# Fitting a helical minibinder to a chromate resistance protein

The chromate resistance protein from the Terrabacteria group presents a chemically mixed site, where aromatic rings lie among charged side chains and the exposed backbone of loops. A helix spends most of its own backbone hydrogen bonds internally, so it must rely on side chains to meet these different groups and repay the cost of displacing water.

The target sequence is: MLFAGRWCADPPHHHDMAVWEKTEVKWVTRQRPKTDRIACPWLIRRFIDPAADILYVPHDQVLATADRYGAHSFDAPGAEYTHRAAKCSFEVLLEEFGLSRDPALVRLAAIVHAADVADDLHTDPLGAGLLAIGEGGLAVESDDLRLLEKGSFIYDALYAWCQQAVAPPSQSATGDV

The starting minibinder, 73 residues long, is: QSREELEAEERRLRRIQLRLKYAMKRLKRGLRRAKAKGDEAEARRLKRKMRKVEAMIAEVKMMIAEVEARLAQ

The two are predicted to dock like this:
Amino acid sequence: MLFAGRWCADPPHHHDMAVWEKTEVKWVTRQRPKTDRIACPWLIRRFIDPAADILYVPHDQVLATADRYGAHSFDAPGAEYTHRAAKCSFEVLLEEFGLSRDPALVRLAAIVHAADVADDLHTDPLGAGLLAIGEGGLAVESDDLRLLEKGSFIYDALYAWCQQAVAPPSQSATGDV
Amino acid sequence: QSREELEAEERRLRRIQLRLKYAMKRLKRGLRRAKAKGDEAEARRLKRKMRKVEAMIAEVKMMIAEVEARLAQ
Repeated sequence: MLFAGRWCADPPHHHDMAVWEKTEVKWVTRQRPKTDRIACPWLIRRFIDPAADILYVPHDQVLATADRYGAHSFDAPGAEYTHRAAKCSFEVLLEEFGLSRDPALVRLAAIVHAADVADDLHTDPLGAGLLAIGEGGLAVESDDLRLLEKGSFIYDALYAWCQQAVAPPSQSATGDV
Repeated sequence: QSREELEAEERRLRRIQLRLKYAMKRLKRGLRRAKAKGDEAEARRLKRKMRKVEAMIAEVKMMIAEVEARLAQ
């Protein structure tokens, strides 16, 4: 029933584009998120789609669930936004949505990559810490949506740290703190 | 237009593109169901909607490309 009213789409005009901006979009990935499956929904909600509805499902149900609801899929085998060659799903989303222009997001992506890609753990000194937080989160929170909400603060803080780390030096940047 | 205004416009256009792609996924599912039921009238209706959404996706893609070109300058 709801999809019929949401499907009344004429070519985008100023008024019609406002209606499209309010449409809730579902995103689906594998349950029990550790690193990339917290980082990606954080990126989606903060920079891509603030109204995103995140679904965590069993490993083998991601593509079927995406088809059932017309959802976008991420960080799962065969998903729309997933690991490509040497890039993790977070990096893929960054590129697909034109977010590589934000140097703080690029800095954050290096940390997420190191935490998510086992062979590259040593490529960023913050990777092991983020990985430990992700593994610990699974042990202390069994509800994946609550885990996402708690993990989102960690990524907000890490993004703010990345903003300072990439900020241009000022005349007082050296030695002031 | 400032760089900040162009970046905000790109984000807005990409959200619209995302929602149009989502609409297309749901239309394709509806079309498969209509074909399975032999509902030719509903299948024709959905195909017409799909063509409209495809045209809107192409339009938004061109608008994004224009914004990206300005940002690259």

The binder lays its first helix across the site, with the second helix alongside. Each step mutates the running best, and mutated positions always belong to the binder. All structures and binding outcomes are computational estimates, and none has been measured.

## Along the first helix

The first step changes Y to Q at position 22, K to G at position 25 and R to Q at position 26. The tyrosine lies against target V25, K26, G70 and A71, and both it and the arginine hydrogen-bond to the backbone of target Y69. The lysine touches target G70, A71 and H72 and pairs with E80.

The result is a better predicted binder and becomes the running best. The pose shifts, and binder Q22 hydrogen-bonds to the backbone of target E24 and K26. Binder G25 makes little contact, while Q26 keeps the bond to target Y69. An amide can both donate and accept hydrogen bonds, which may suit this exposed backbone, but the contributions of the three mutations cannot be separated.

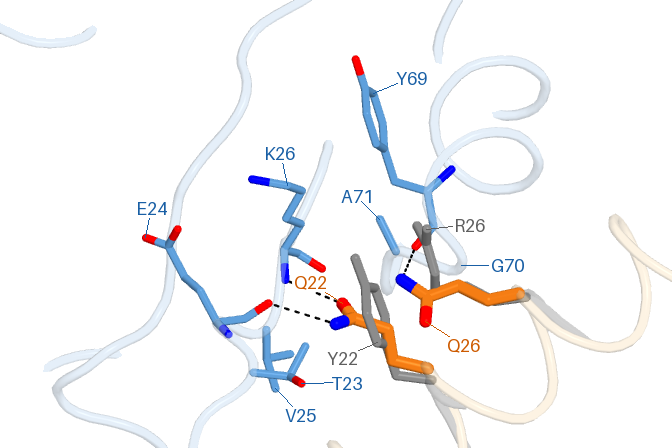
Y to Q at position 22 and R to Q at position 26 near target E24, K26 and Y69, with old side chains gray, new ones orange and target residues blue. These views use one predicted model apiece and draw its polar contacts as dashes; the description keeps to bonds found in a majority of the models.

Next comes I to K at position 16. The isoleucine, initially against target M17 and E21, has no steady partner in the running best. Lysine gives a better predicted binder and is carried forward. The pose shifts again, yet the lysine also lacks a steady contact, so the contacts do not explain the gain.

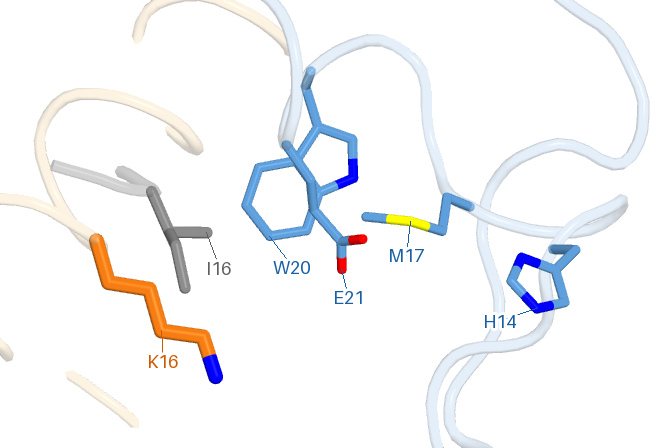
I to K at position 16, with target M17, W20 and E21.

E to W at position 10 is then paired with R to F at position 14. The glutamate forms a salt bridge with target R101, while the arginine bonds to the backbone of target E96 and rests on F97. This variant is a far poorer predicted binder and is dropped. Both new rings meet target F97, and the tryptophan reaches G98 and L99, but the polar links disappear. The bulk of tryptophan, or of two rings a helical turn apart, may fit this edge badly.

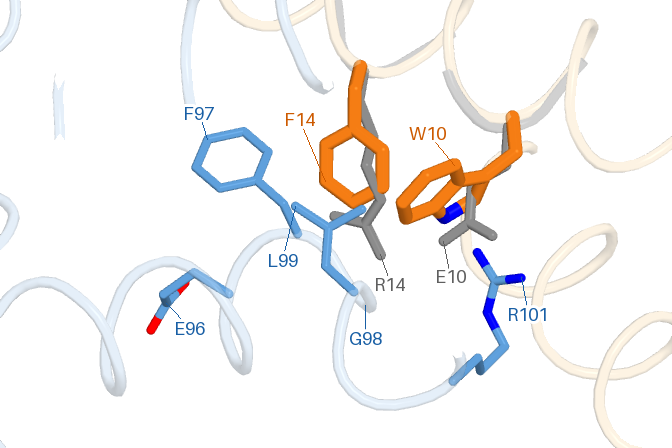
E to W at position 10 and R to F at position 14, with target E96, F97 and R101.

Another step introduces A to Y at position 23 and R to Y at position 29. The alanine touches target W20, and the arginine pairs with target D67 while lying against R68. A better predicted binder emerges, and both mutations are kept. Binder Y23 meets target W20, as binder K16 now does, and binder Y29 lies along target D67 and R68. Fuller cover of the tryptophan could help, as could removing a positive charge beside the target's arginine.

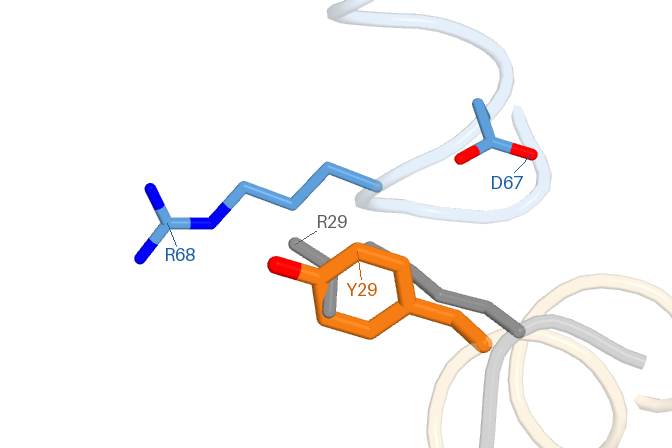
R to Y at position 29, with target D67 and R68.

## The loop backbone and its flanking charges

R to P at position 15, Q to Y at position 22 and R to E at position 32 arrive together. Binder R15 touches target I48 and D49, binder Q22 bonds to the backbone of target E24 and K26, and binder R32 pairs with target D67. The design is a far poorer predicted binder and is discarded. It cannot be placed reliably on the target, so only general chemistry offers reasons: proline may disrupt the helix, tyrosine lacks the amide, and glutamate may repel target D67.

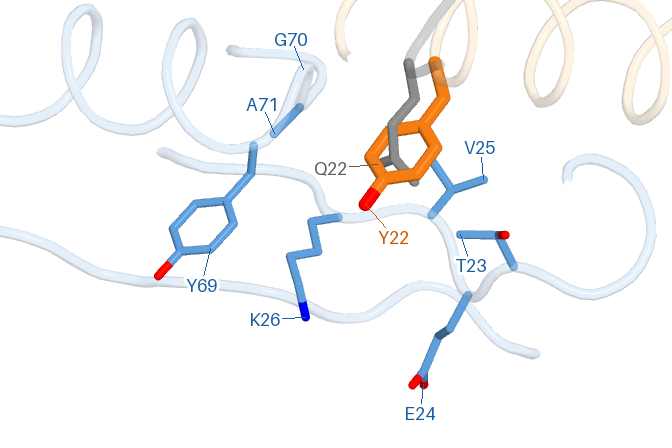
Q to Y at position 22, with target E24, K26 and G70.

E to M at position 10 replaces the partner of target R101. The variant is neither a better nor a poorer predicted binder, and the running best stands. Methionine finds no lasting contact, and binder R19 loses its bond to the backbone of target E21. The salt bridge from position 10 therefore appears dispensable.

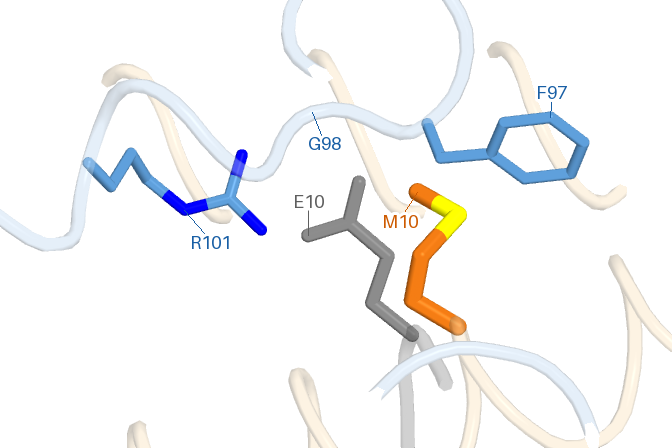
E to M at position 10, with target F97, G98 and R101.

The following step changes Q to M at position 22, where glutamine touches target V25 and G70 besides bonding to the backbone. Methionine makes the design a poorer predicted binder and is not kept. It contacts target T23, V25, K26 and G70 without those hydrogen bonds, and binder K16 and M56 lose touch with target W20. A nonpolar side chain of similar size probably covers the backbone's polar groups without satisfying them.

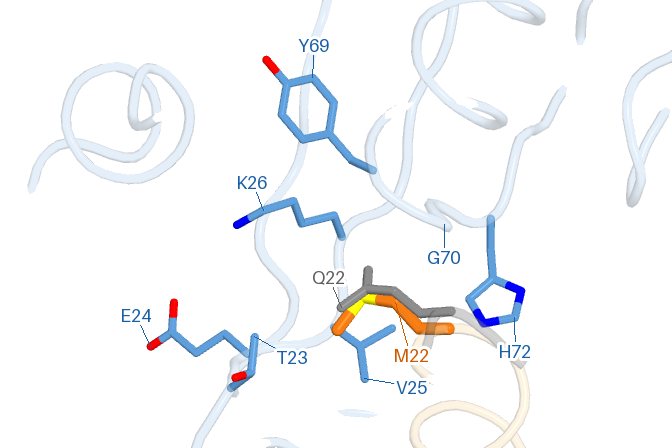
Q to M at position 22, with target T23, V25, K26 and G70.

R to A at position 14 is combined with Q to D at position 22 and R to Q at position 45. Binder R14 engages target E96 and F97, binder Q22 holds the backbone of target E24 and K26, and binder R45, on the second helix, only grazes target W7. The outcome is a far poorer predicted binder, which is set aside. No dependable bound arrangement is found. Aspartate is shorter than glutamine and cannot donate a hydrogen bond when charged, which may matter, though the other mutations could contribute.

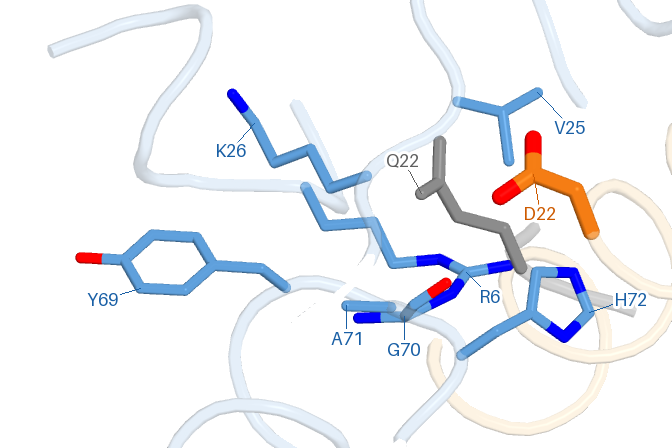
Q to D at position 22, with target V25, K26 and G70.

## The aromatic pocket and its rim

L to A at position 18 accompanies M to Y at position 24 and E to Q at position 68. The leucine sits among target V25, W27, H72 and F97, with its backbone bonded to H72. The methionine has no stable partner, and the glutamate brushes target G98. This is a far poorer predicted binder, and the running best is unchanged. In a shifted pose, binder A18 reaches only target F97, binder Y24 remains unengaged, and binder Q68 bonds to the backbone of target G98 and touches R101. An underfilled pocket is the likeliest cause, although it is not isolated here.

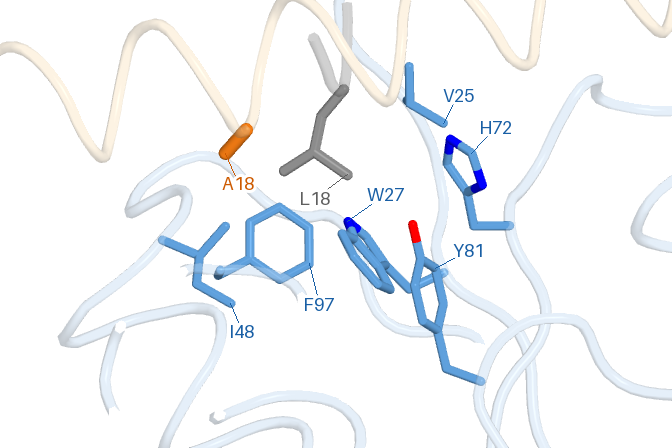
L to A at position 18, with target V25, W27, H72 and F97.

The next mutations are R to F at position 14, G to R at position 25 and Q to R at position 26. The old arginine contacts target E96 and F97, the glycine skims target D67 and G70, and the glutamine bonds to the backbone of target Y69. The design is a comparable predicted binder and is not adopted. Binder R25 bonds to target H72 and the G70 backbone and pairs with E80, while positions 14 and 26 keep contact but lose their hydrogen bonds. The gains and losses may cancel.

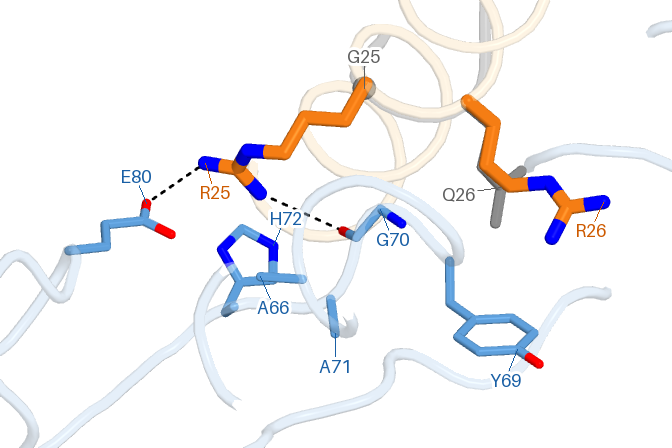
G to R at position 25 and Q to R at position 26, with target Y69, G70, H72 and E80.

E to Y at position 10 and R to V at position 45 replace the salt bridge to target R101 and a glancing contact with target W7. As a predicted binder the variant is about level with the running best, which stays. Tyrosine lies against target F97 and G98, valine has no steady partner, and binder M56 leaves target W20. Position 10 thus seems able to accept a ring, without evident benefit.

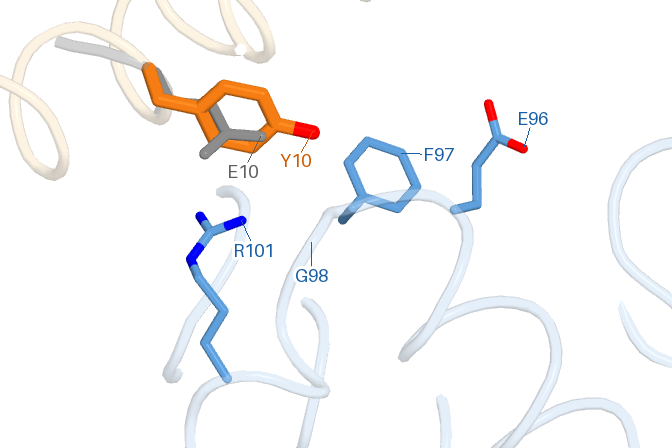
E to Y at position 10, with target F97, G98 and R101.

L to M at position 18, Q to E at position 22 and E to I at position 68 alter the pocket residue, the amide bonded to target E24 and K26, and a faint contact with target G98. Together they yield a far poorer predicted binder, which is rejected. The binder adopts a different pose in which none of the new residues holds a contact. Glutamate's lack of a donor and methionine's flexibility are both plausible causes.

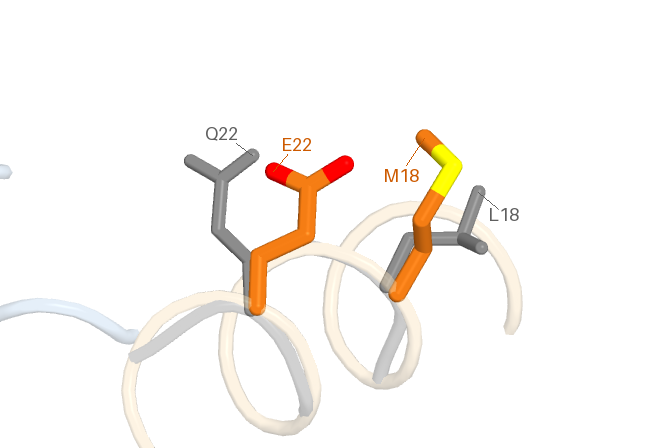
Q to E at position 22 and L to M at position 18, with the old binder laid onto the new pose and no target residue near enough to draw.

L to I at position 18 changes only the residue nestled among target V25, W27, H72 and F97. The result is an essentially equivalent predicted binder, so leucine remains. Isoleucine preserves these contacts and the backbone hydrogen bond, and it reaches target D49 as binder R15 lets go of it. The pocket apparently tolerates different branching at the same nonpolar volume.

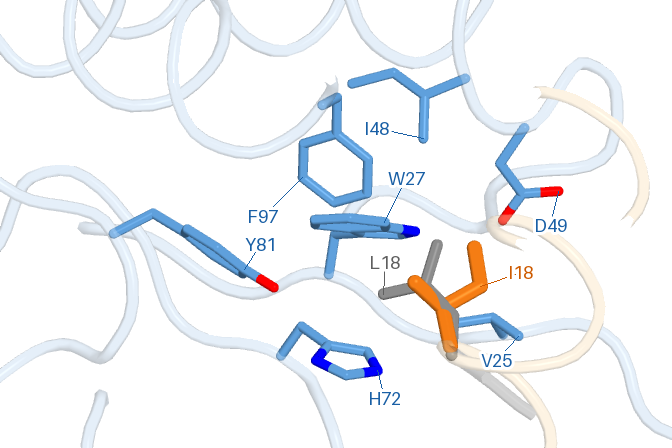
L to I at position 18, with target V25, W27, D49, H72 and F97.

## The rings of target F97 and W20

R to H at position 14 replaces the side chain that bonds to the backbone of target E96 and leans on F97. Histidine gives a similar predicted binder and is not carried forward. It keeps the contact with target F97 without the hydrogen bond, suggesting that this bond adds little.

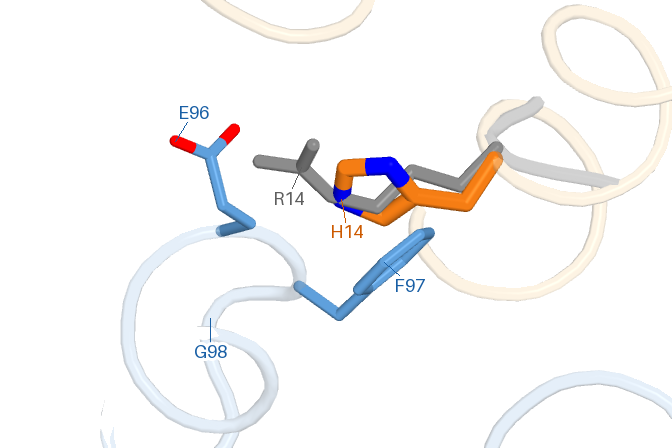
R to H at position 14, with target E96, F97 and G98.

Y to V at position 23 exchanges a ring resting on target W20 for a small branched group. The variant is about as good a predicted binder, and tyrosine stays. Valine makes no steady contact, and binder K16, R19 and L20 also lose target W20. Covering that tryptophan seems to matter little, which hints, without proving it, that position 29 supplies the gain seen with the paired tyrosines.

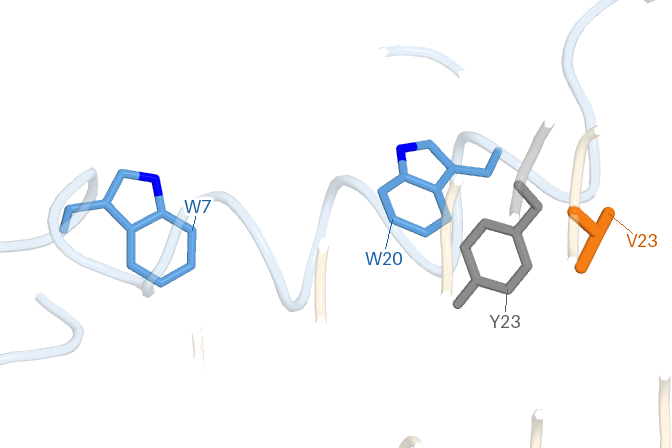
Y to V at position 23, with target W7 and W20.

## The interface as a whole

The overall best design is: QSREELEAEERRLRRKQLRLKQYMGQLKYGLRRAKAKGDEAEARRLKRKMRKVEAMIAEVKMMIAEVEARLAQ

It carries K16, Q22, Y23, G25, Q26 and Y29 in place of the starting residues. It is a far better predicted binder than the start, and its interface is modelled with confidence.

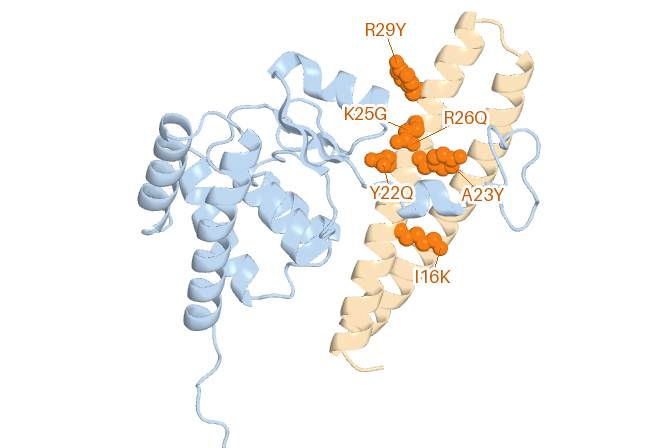
The final complex, with the target pale blue, the binder pale orange and side chains that differ from the start as orange spheres.

The predictions favor an interface centered on binder positions 18 and 22: leucine or isoleucine at 18 to fill the pocket of target V25, W27, H72 and F97, and glutamine at 22 to bond with the backbone of target E24 and K26. They also favor lysine at 16 and, as parts of combined mutations, glutamine at 26 and tyrosine at 29 along target D67 to Y69. Binder positions 10, 14, 23 and 25 appear more tolerant.

The predictions argue against replacing the amide at 22 with methionine. On the less direct evidence of combined mutations, they also disfavor an acid at 22, alanine at 18, tryptophan at 10 together with phenylalanine at 14, proline within the binding helix, and a negative charge facing target D67.